How can a binder cover a patch of oily side chains that is bordered by arginines? The patch offers nonpolar surface to bury, but the charges around it need water or a polar partner. This is the problem posed by a site spanning helices and a strand in a NIPSNAP family protein from Microbacterium.

Target sequence: MITVHLRYEIDPEQLDAFTEYGREWIRLVTKLGGTHHGYFLPSEGDSDEAFALFTFPSLAEYEAYRSASMVDPECLAAFELARRTRCIRRYERRFLTPLFS

Starting nanobody: QVQLVESGGGLVQAGGSLRLSCAASGRTSSIEFMGWFRQAPGKEREFVAVVIWRGGTTDYAHSVKGRFTISRDNAKNTVYLQMNSLKPEDTAVYYCAVGDDPSFVDPNVYWGQGTQVTVSS

The two are predicted to dock like this:
Amino acid sequence: MITVHLRYEIDPEQLDAFTEYGREWIRLVTKLGGTHHGYFLPSEGDSDEAFALFTFPSLAEYEAYRSASMVDPECLAAFELARRTRCIRRYERRFLTPLFS
Amino acid sequence: QVQLVESGGGLVQAGGSLRLSCAASGRTSSIEFMGWFRQAPGKEREFVAVVIWRGGTTDYAHSVKGRFTISRDNAKNTVYLQMNSLKPEDTAVYYCAVGDDPSFVDPNVYWGQGTQVTVSS
Repeated sequence: MITVHLRYEIDPEQLDAFTEYGREWIRLVTKLGGTHHGYFLPSEGDSDEAFALFTFPSLAEYEAYRSASMVDPECLAAFELARRTRCIRRYERRFLTPLFS
Repeated sequence: QVQLVESGGGLVQAGGSLRLSCAASGRTSSIEFMGWFRQAPGKEREFVAVVIWRGGTTDYAHSVKGRFTISRDNAKNTVYLQMNSLKPEDTAVYYCAVGDDPSFVDPNVYWGQGTQVTVSS
């Protein structure tokens, strides 16, 4: 199993757009065979940092998900939302071994 | 490191056509998408078009749909933008971009130096 950790630097003025982006990706990752653990939005403290975590059974299945997302109309719409609003200033992607129990 | 060289810009009259090229060199094995943005004086850089490398899927800004066509040559790591029915509003510096995500999030995007397109009325 492999967990993808995303750390986002977001534009606080576009938090509503980022929230919509996150809701779409929770559904889209699940649609494309992953398990989404949620988006974690700014609450107290820094207003410009957010996180997401999701898991695939293997790196090969993660790569299949990435390929499928690049042609899926709903995934393309989510990419367009981020592009149009500039809600995401930058992000970092890391691959982790999950420890669930 | 990916390096991008745009070409094909110039001066054209309204209703005319231009074709832009962008050739990628360097570590091109990680290219997931290539695309075009533009920036007019005093305006923010705006999205124009993208091609997704792994399937050739394309997307366009609403303002250019039906007039502009993005295409690719995988063997040359080159993307083209065919611009037809040009309007004065299309006047801008056109930038090529490559990266690992079609949302064009910095710093995961490499930009070209830009090529000027001027459309006279």

All structures and outcomes here are computed predictions, judged at the interface, rather than measurements. Numbering is sequential along each chain and follows no antibody scheme.

At the start, the nanobody's CDR2 loop meets target Ser67, Met70, Leu76 and Arg83, while CDR3 reaches from the helices to the strand around target Tyr91. Each step makes substitutions in the parent sequence, meaning the best nanobody so far.

Suppose I52Y/P107E is present. Does the nanobody become a poorer binder?

Prediction: No, a better one, and both substitutions are kept. In CDR2, Tyr52 stays against target Met70 but gives up isoleucine's contact with target Leu76. In CDR3, Glu107 lies against target Arg90 as proline does, and Val105 gains contact with target Arg89. An acid may suit these arginines despite the nearby target Glu9, but neither substitution is tested alone.

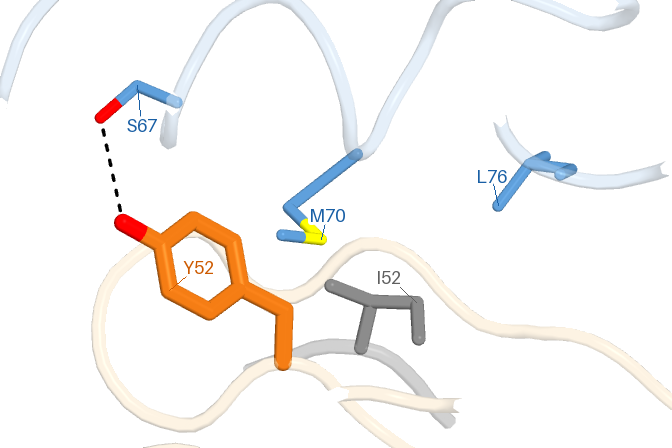
I52Y, with the old side chain gray, the new one orange, and target Ser67, Met70 and Leu76 blue. These views use one predicted model apiece and draw its polar contacts as dashes; the text counts only contacts that most of the models share.

Does R54K/E107Q make the nanobody bind the target better?

Prediction: No, it is expected to bind far worse, with no reliable placement on the target. In the parent sequence, Arg54 of CDR2 only grazes target Glu63, while Glu107 rests on target Arg90. Removing the negative charge beside that arginine may matter, though the lysine could share the blame.

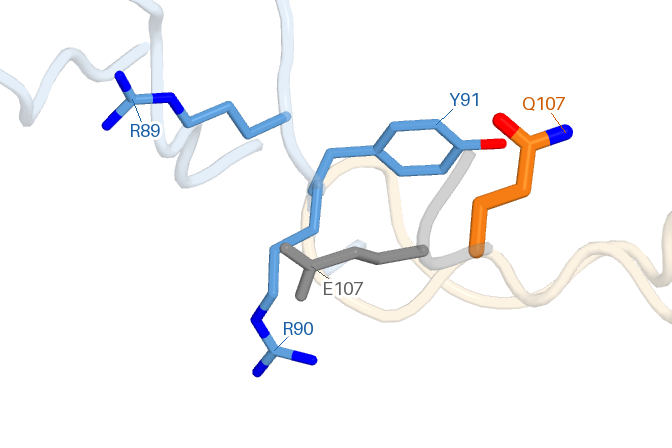
E107Q overlaid on the parent pose, with target Arg89, Arg90 and Tyr91.

Does the D101S/P102R variant retain less affinity than the parent sequence?

Prediction: Yes, its computed affinity is far lower, and its pose is uncertain. The parent's CDR3 residues Asp101 and Pro102 both cover target Phe79 and hydrogen-bond to target Tyr91 and Arg83 respectively. Serine has less reach, and arginine brings a flexible cation to an already positive site, so either could disrupt the fit.

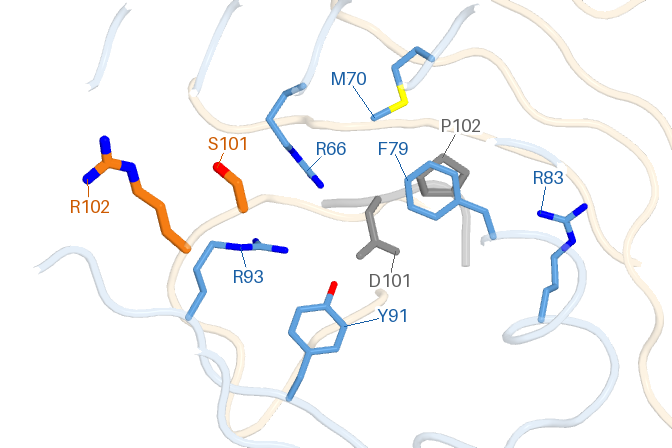
D101S/P102R overlaid on the parent pose, with target Phe79, Arg83 and Tyr91.

Does N108S turn this nanobody into a better or a worse binder?

Prediction: A worse one. Asn108 in CDR3 lies against target Arg90 and Tyr91 and hydrogen-bonds to the latter's backbone. Serine keeps only the packing against target Tyr91, probably being too short for the rest. Further along the loop, Asp101 loses target Phe79, and Pro102 loses its backbone hydrogen bond to target Arg83.

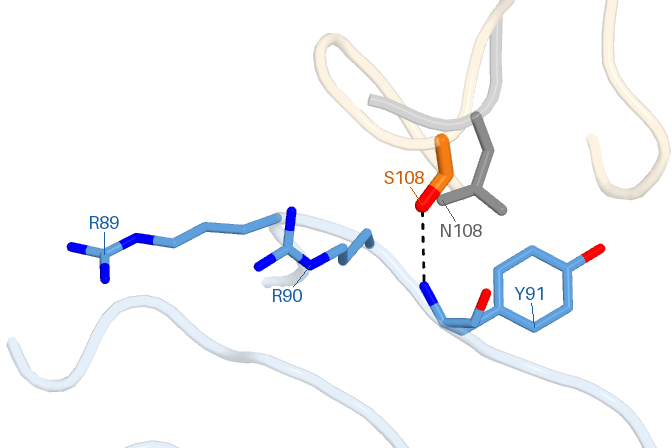
N108S beside target Arg89, Arg90 and Tyr91.

With E32N in place, is the nanobody a poorer binder?

Prediction: No, a better one, and E32N joins the parent sequence. Glu32 in CDR1 has no lasting contact, and Asn32 only brushes target Met70, so the benefit is probably indirect. Elsewhere, Tyr52 reaches target Val71, Asp101 forms a salt bridge with target Arg66, and the Glu107 backbone bonds to that of target Arg89, although Pro102 leaves target Met70.

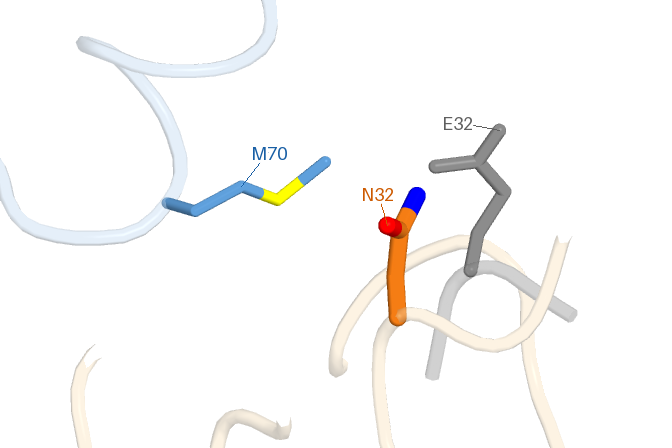
E32N beside target Met70.

Suppose Y52I/D100E is introduced. Does binding improve?

Prediction: No, modelled binding is worse. Ile52 trades target Val71 for target Leu76. In CDR3, Asp100 forms salt bridges with target Arg66 and Arg93, whereas the longer Glu100 keeps only the second and hydrogen-bonds to target Tyr91. The charge is unchanged, so the cost may lie in its placement or in the smaller side chain at binder position 52.

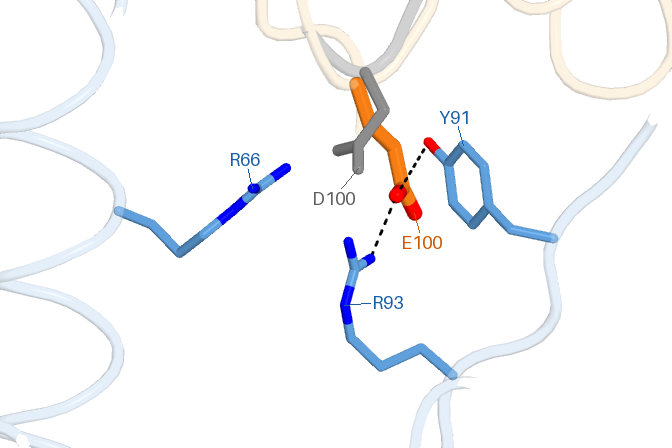
D100E among target Arg66, Tyr91 and Arg93.

Does D101I/N108M leave less affinity than the parent sequence has?

Prediction: Yes, far less is expected, and no dependable complex emerges. Isoleucine cannot reproduce the salt bridge from Asp101 to target Arg66, and methionine lacks the amide with which Asn108 bonds to the backbone of target Tyr91. Nonpolar bulk seems a poor exchange for at least one of these polar groups.

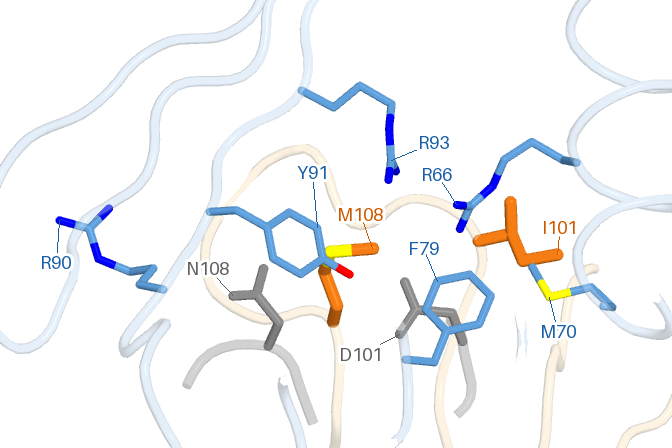
D101I/N108M overlaid on the parent pose, with target Arg66, Phe79, Arg90 and Tyr91.

Is the nanobody a better or a worse binder with E107W/N108W?

Prediction: A far worse one, whose position on the target is unresolved. In the parent sequence, Glu107 forms a salt bridge with target Arg90, while Asn108 hydrogen-bonds to the same strand. Adjacent tryptophans remove both the acid and the amide, and may be too bulky to let CDR3 lie close.

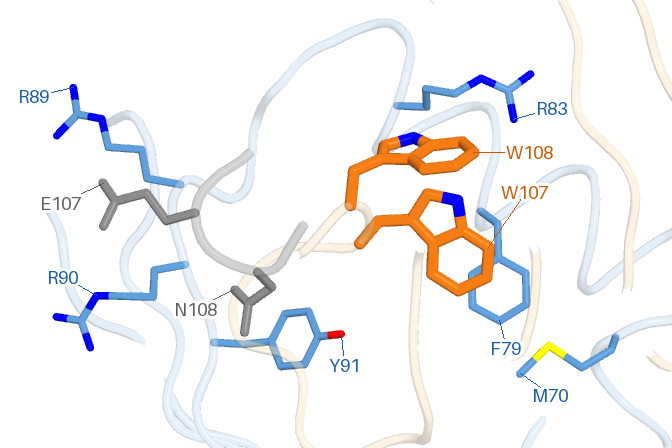
E107W/N108W overlaid on the parent pose, with target Arg89, Arg90 and Tyr91.

If it carries Y52R/V105A, does the nanobody become a poorer binder?

Prediction: No, a better one, and both substitutions carry forward. Arg52 keeps tyrosine's contacts with target Met70 and Val71. Ala105 gives up valine's contacts with target Arg89 and Arg90, but its backbone now hydrogen-bonds to that of target Tyr91. The backbone bond of Glu107 also moves there from target Arg89. A smaller side chain plausibly lets CDR3 settle differently along the strand, though the arginine's share cannot be separated.

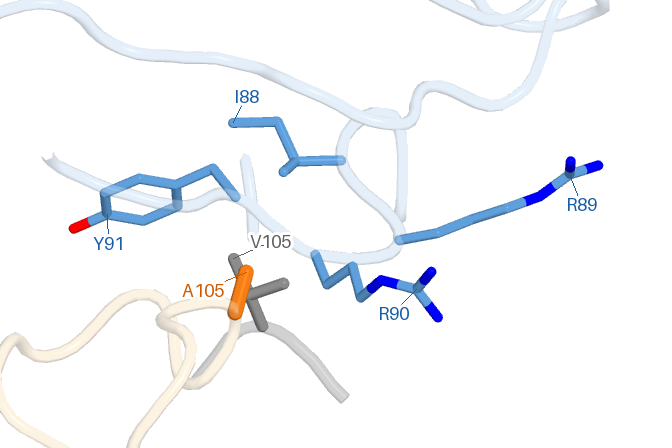
V105A beside target Ile88, Arg89, Arg90 and Tyr91.

Does R52L/P102L strengthen binding?

Prediction: No, computed binding is far weaker, and no credible pose is found. Leucine could in principle cover target Met70 and Val71 as Arg52 does. It cannot supply the backbone constraint of Pro102, which may shape CDR3 against target Phe79 and Arg83. That makes the loss of proline the likelier cause, without establishing it.

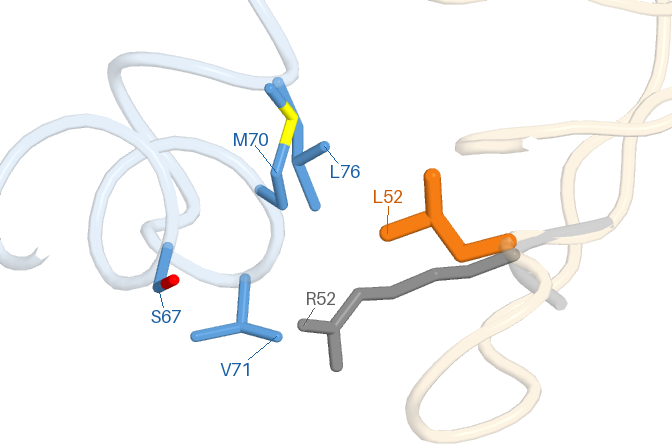
R52L overlaid on the parent pose, with target Met70, Val71 and Leu76.

Does the D59N variant hold less affinity than the parent sequence?

Prediction: Yes, its modelled affinity is far lower. Asp59 in CDR2 forms a salt bridge with target Arg83. Asparagine, similar in size but neutral, instead hydrogen-bonds to the backbone of target Met70, and the nanobody shifts. Asp101 loses target Arg66 and Met70, and Ala105 loses its backbone bond to target Tyr91. This one charge therefore appears to hold the wider interface in place.

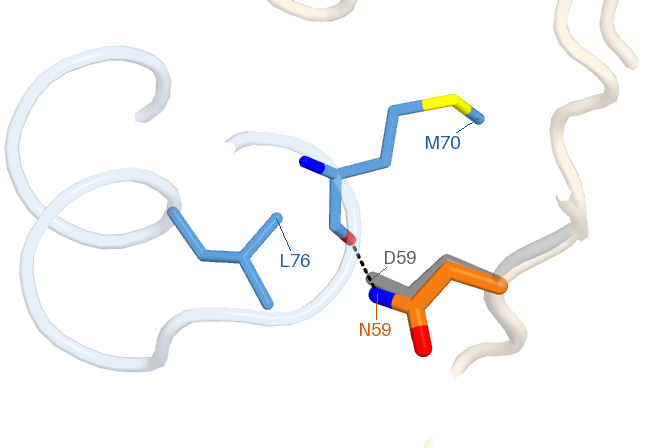
D59N near target Met70 and Leu76, with the parent overlaid on the new pose.

Suppose D101I/E107Y is present. Is the binder better or worse?

Prediction: Far worse, with no trustworthy bound arrangement. The parent's Asp101 pairs with target Arg66, touches target Met70 and Phe79, and hydrogen-bonds to target Tyr91. Its Glu107 now pairs with target Arg94. Removing both acids probably loosens CDR3 at the helix and the strand together.

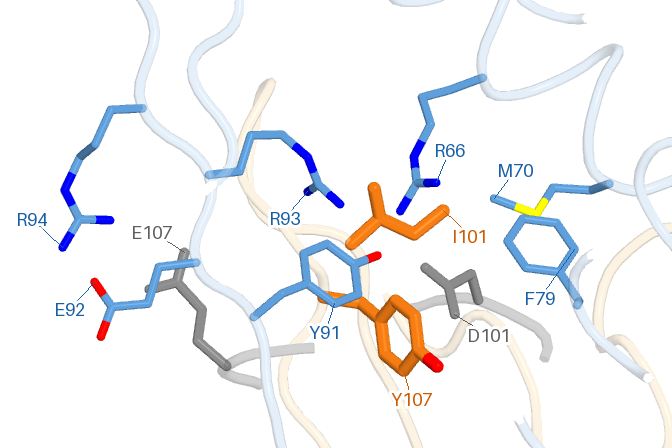
D101I/E107Y overlaid on the parent pose, with target Arg66, Tyr91, Glu92 and Arg94.

Suppose the nanobody carries R52D/T57I. Is it a poorer binder?

Prediction: No, it is about as good as before, and the parent sequence stays. Asp52 loses arginine's packing against target Met70 and Val71. Also in CDR2, Ile57 rests on target Leu76, which threonine hardly reaches. The loss and gain of nonpolar contact may roughly cancel.

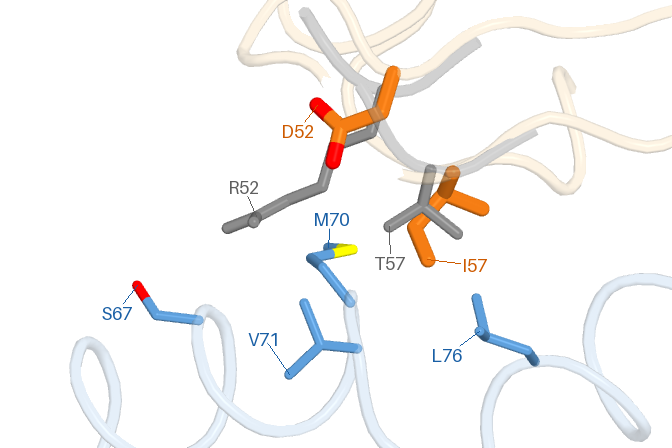
R52D/T57I near target Met70, Val71 and Leu76.

Does the nanobody bind better with F33L/D101S?

Prediction: No, it is expected to bind far worse and cannot be placed with confidence. Phe33 in CDR1 and Asp101 both lie against target Met70 in the parent sequence. Smaller side chains may uncover that methionine, and serine has no charge to offer target Arg66.

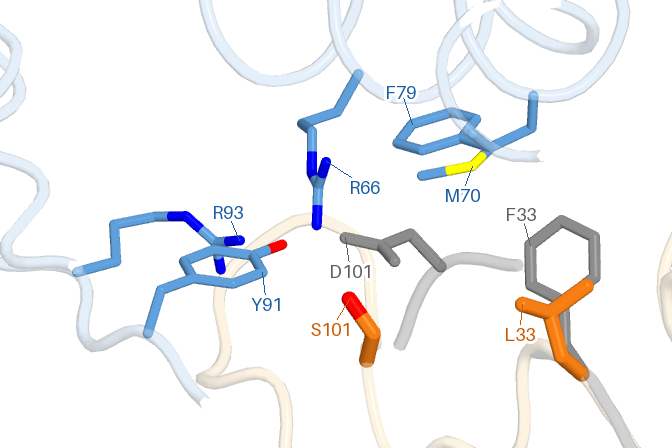
F33L/D101S overlaid on the parent pose, with target Arg66, Met70 and Phe79.

Is affinity lower with D101Y/P102F than with the parent sequence?

Prediction: Yes, it is computed to be far lower, with no convincing pose. Aromatic rings might seem natural partners for target Phe79, which Asp101 and Pro102 both touch. However, they remove a salt bridge and a backbone constraint, and may overfill the space that those compact residues occupy.

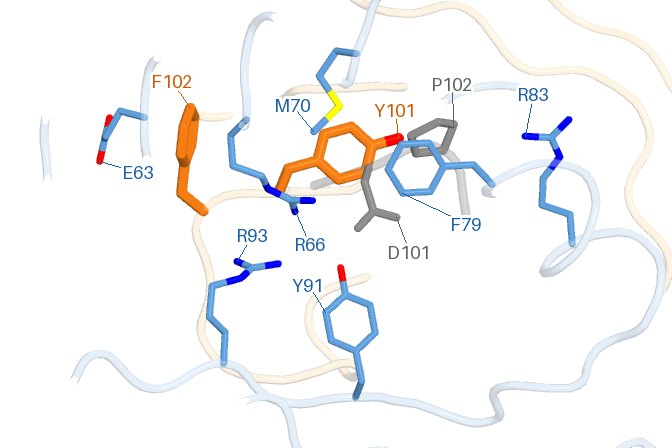
D101Y/P102F overlaid on the parent pose, with target Arg66, Phe79, Arg83 and Tyr91.

Does D59S/P102A give a better or a worse binder?

Prediction: A far worse one, with its placement in doubt. Both original residues engage target Arg83, Asp59 through its charge and Pro102 through its backbone. Given the D59N result, losing the acid may be enough, so this step says little about alanine alone.

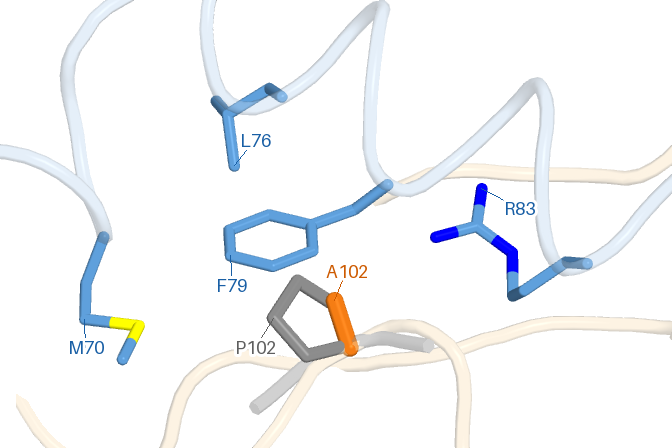
P102A overlaid on the parent pose, with target Met70, Phe79 and Arg83.

Would T57I/S103T make the nanobody a poorer binder?

Prediction: No, a better one, and both substitutions are kept. With Arg52 still present, Ile57 settles against target Val71, whereas Thr57 only skims target Leu76. In CDR3, Thr103 turns serine's glancing contact with target Phe79 into steady packing. Each adds nonpolar surface beside a hydrophobic residue, so either or both may explain the gain.

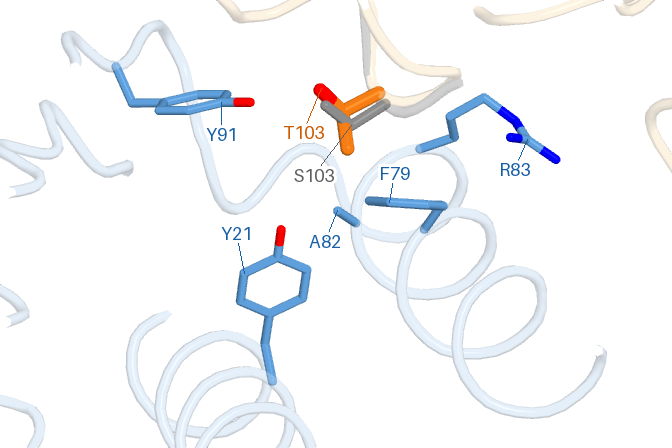
S103T among target Tyr21, Phe79, Ala82, Arg83 and Tyr91.

Does A105L/D106L make the nanobody bind more tightly?

Prediction: No, modelled binding is far worse, and the parent sequence stands. Local contacts do not explain this: Leu105 keeps alanine's interactions, and Leu106 adds target Glu92 and Arg93 to aspartate's contact with target Tyr91. Elsewhere, Asp101 loses target Met70 and Phe79 while its neighbours gain contacts. The added bulk may strain CDR3, or the lost negative charge may matter.

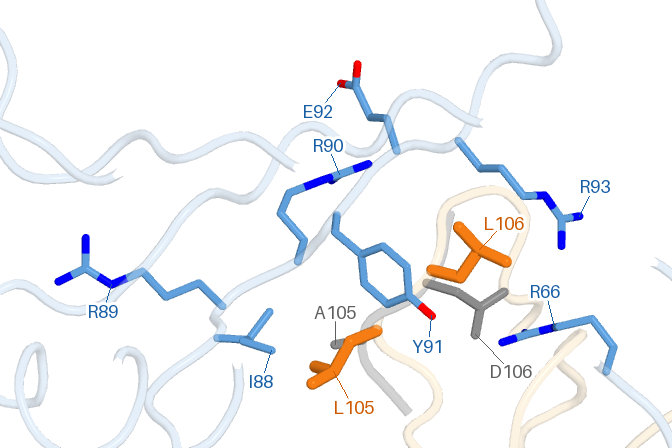
A105L/D106L beside target Ile88, Tyr91, Glu92 and Arg93.

The best design overall carries E32N/I52R/T57I/S103T/V105A/P107E and is predicted to bind far better than the starting nanobody.

Final sequence: QVQLVESGGGLVQAGGSLRLSCAASGRTSSINFMGWFRQAPGKEREFVAVVRWRGGITDYAHSVKGRFTISRDNAKNTVYLQMNSLKPEDTAVYYCAVGDDPTFADENVYWGQGTQVTVSS

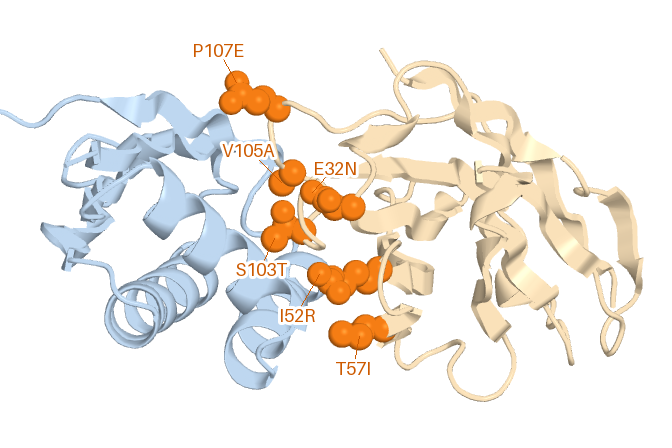
The whole final complex, with the target pale blue, the nanobody pale orange and the side chains that differ from the start as orange spheres.

Against this target, the predictions favor acids placed to meet particular arginines. The clearest case is binder Asp59 opposite target Arg83, where even the matching amide fares far worse. Binder Asp101 meets target Arg66, Glu107 meets target Arg94, and framework Glu44, which is never varied, meets target Arg86. Negative charge is not favored everywhere: at binder position 32, where glutamate has no steady partner, neutral asparagine does better.

Over the hydrophobic patch, the predictions favor Phe33, a long side chain such as Arg52, and Ile57 on the binder, together covering target Met70 and Val71. The binder's compact Asp101, Pro102 and Thr103 cover target Phe79. Along the strand, the favored arrangement has a small residue at binder position 105, with the backbones of Ala105 and Glu107 hydrogen-bonded to that of target Tyr91.

The predictions disfavor neutralizing binder Asp59, shortening Asn108 to serine, and loading binder positions 105 to 108 with large hydrophobic side chains. Every variant that replaces binder Asp101 or Pro102 also fares far worse. Each of those carries a second substitution, so the individual costs are unknown, but the pattern favors keeping both residues.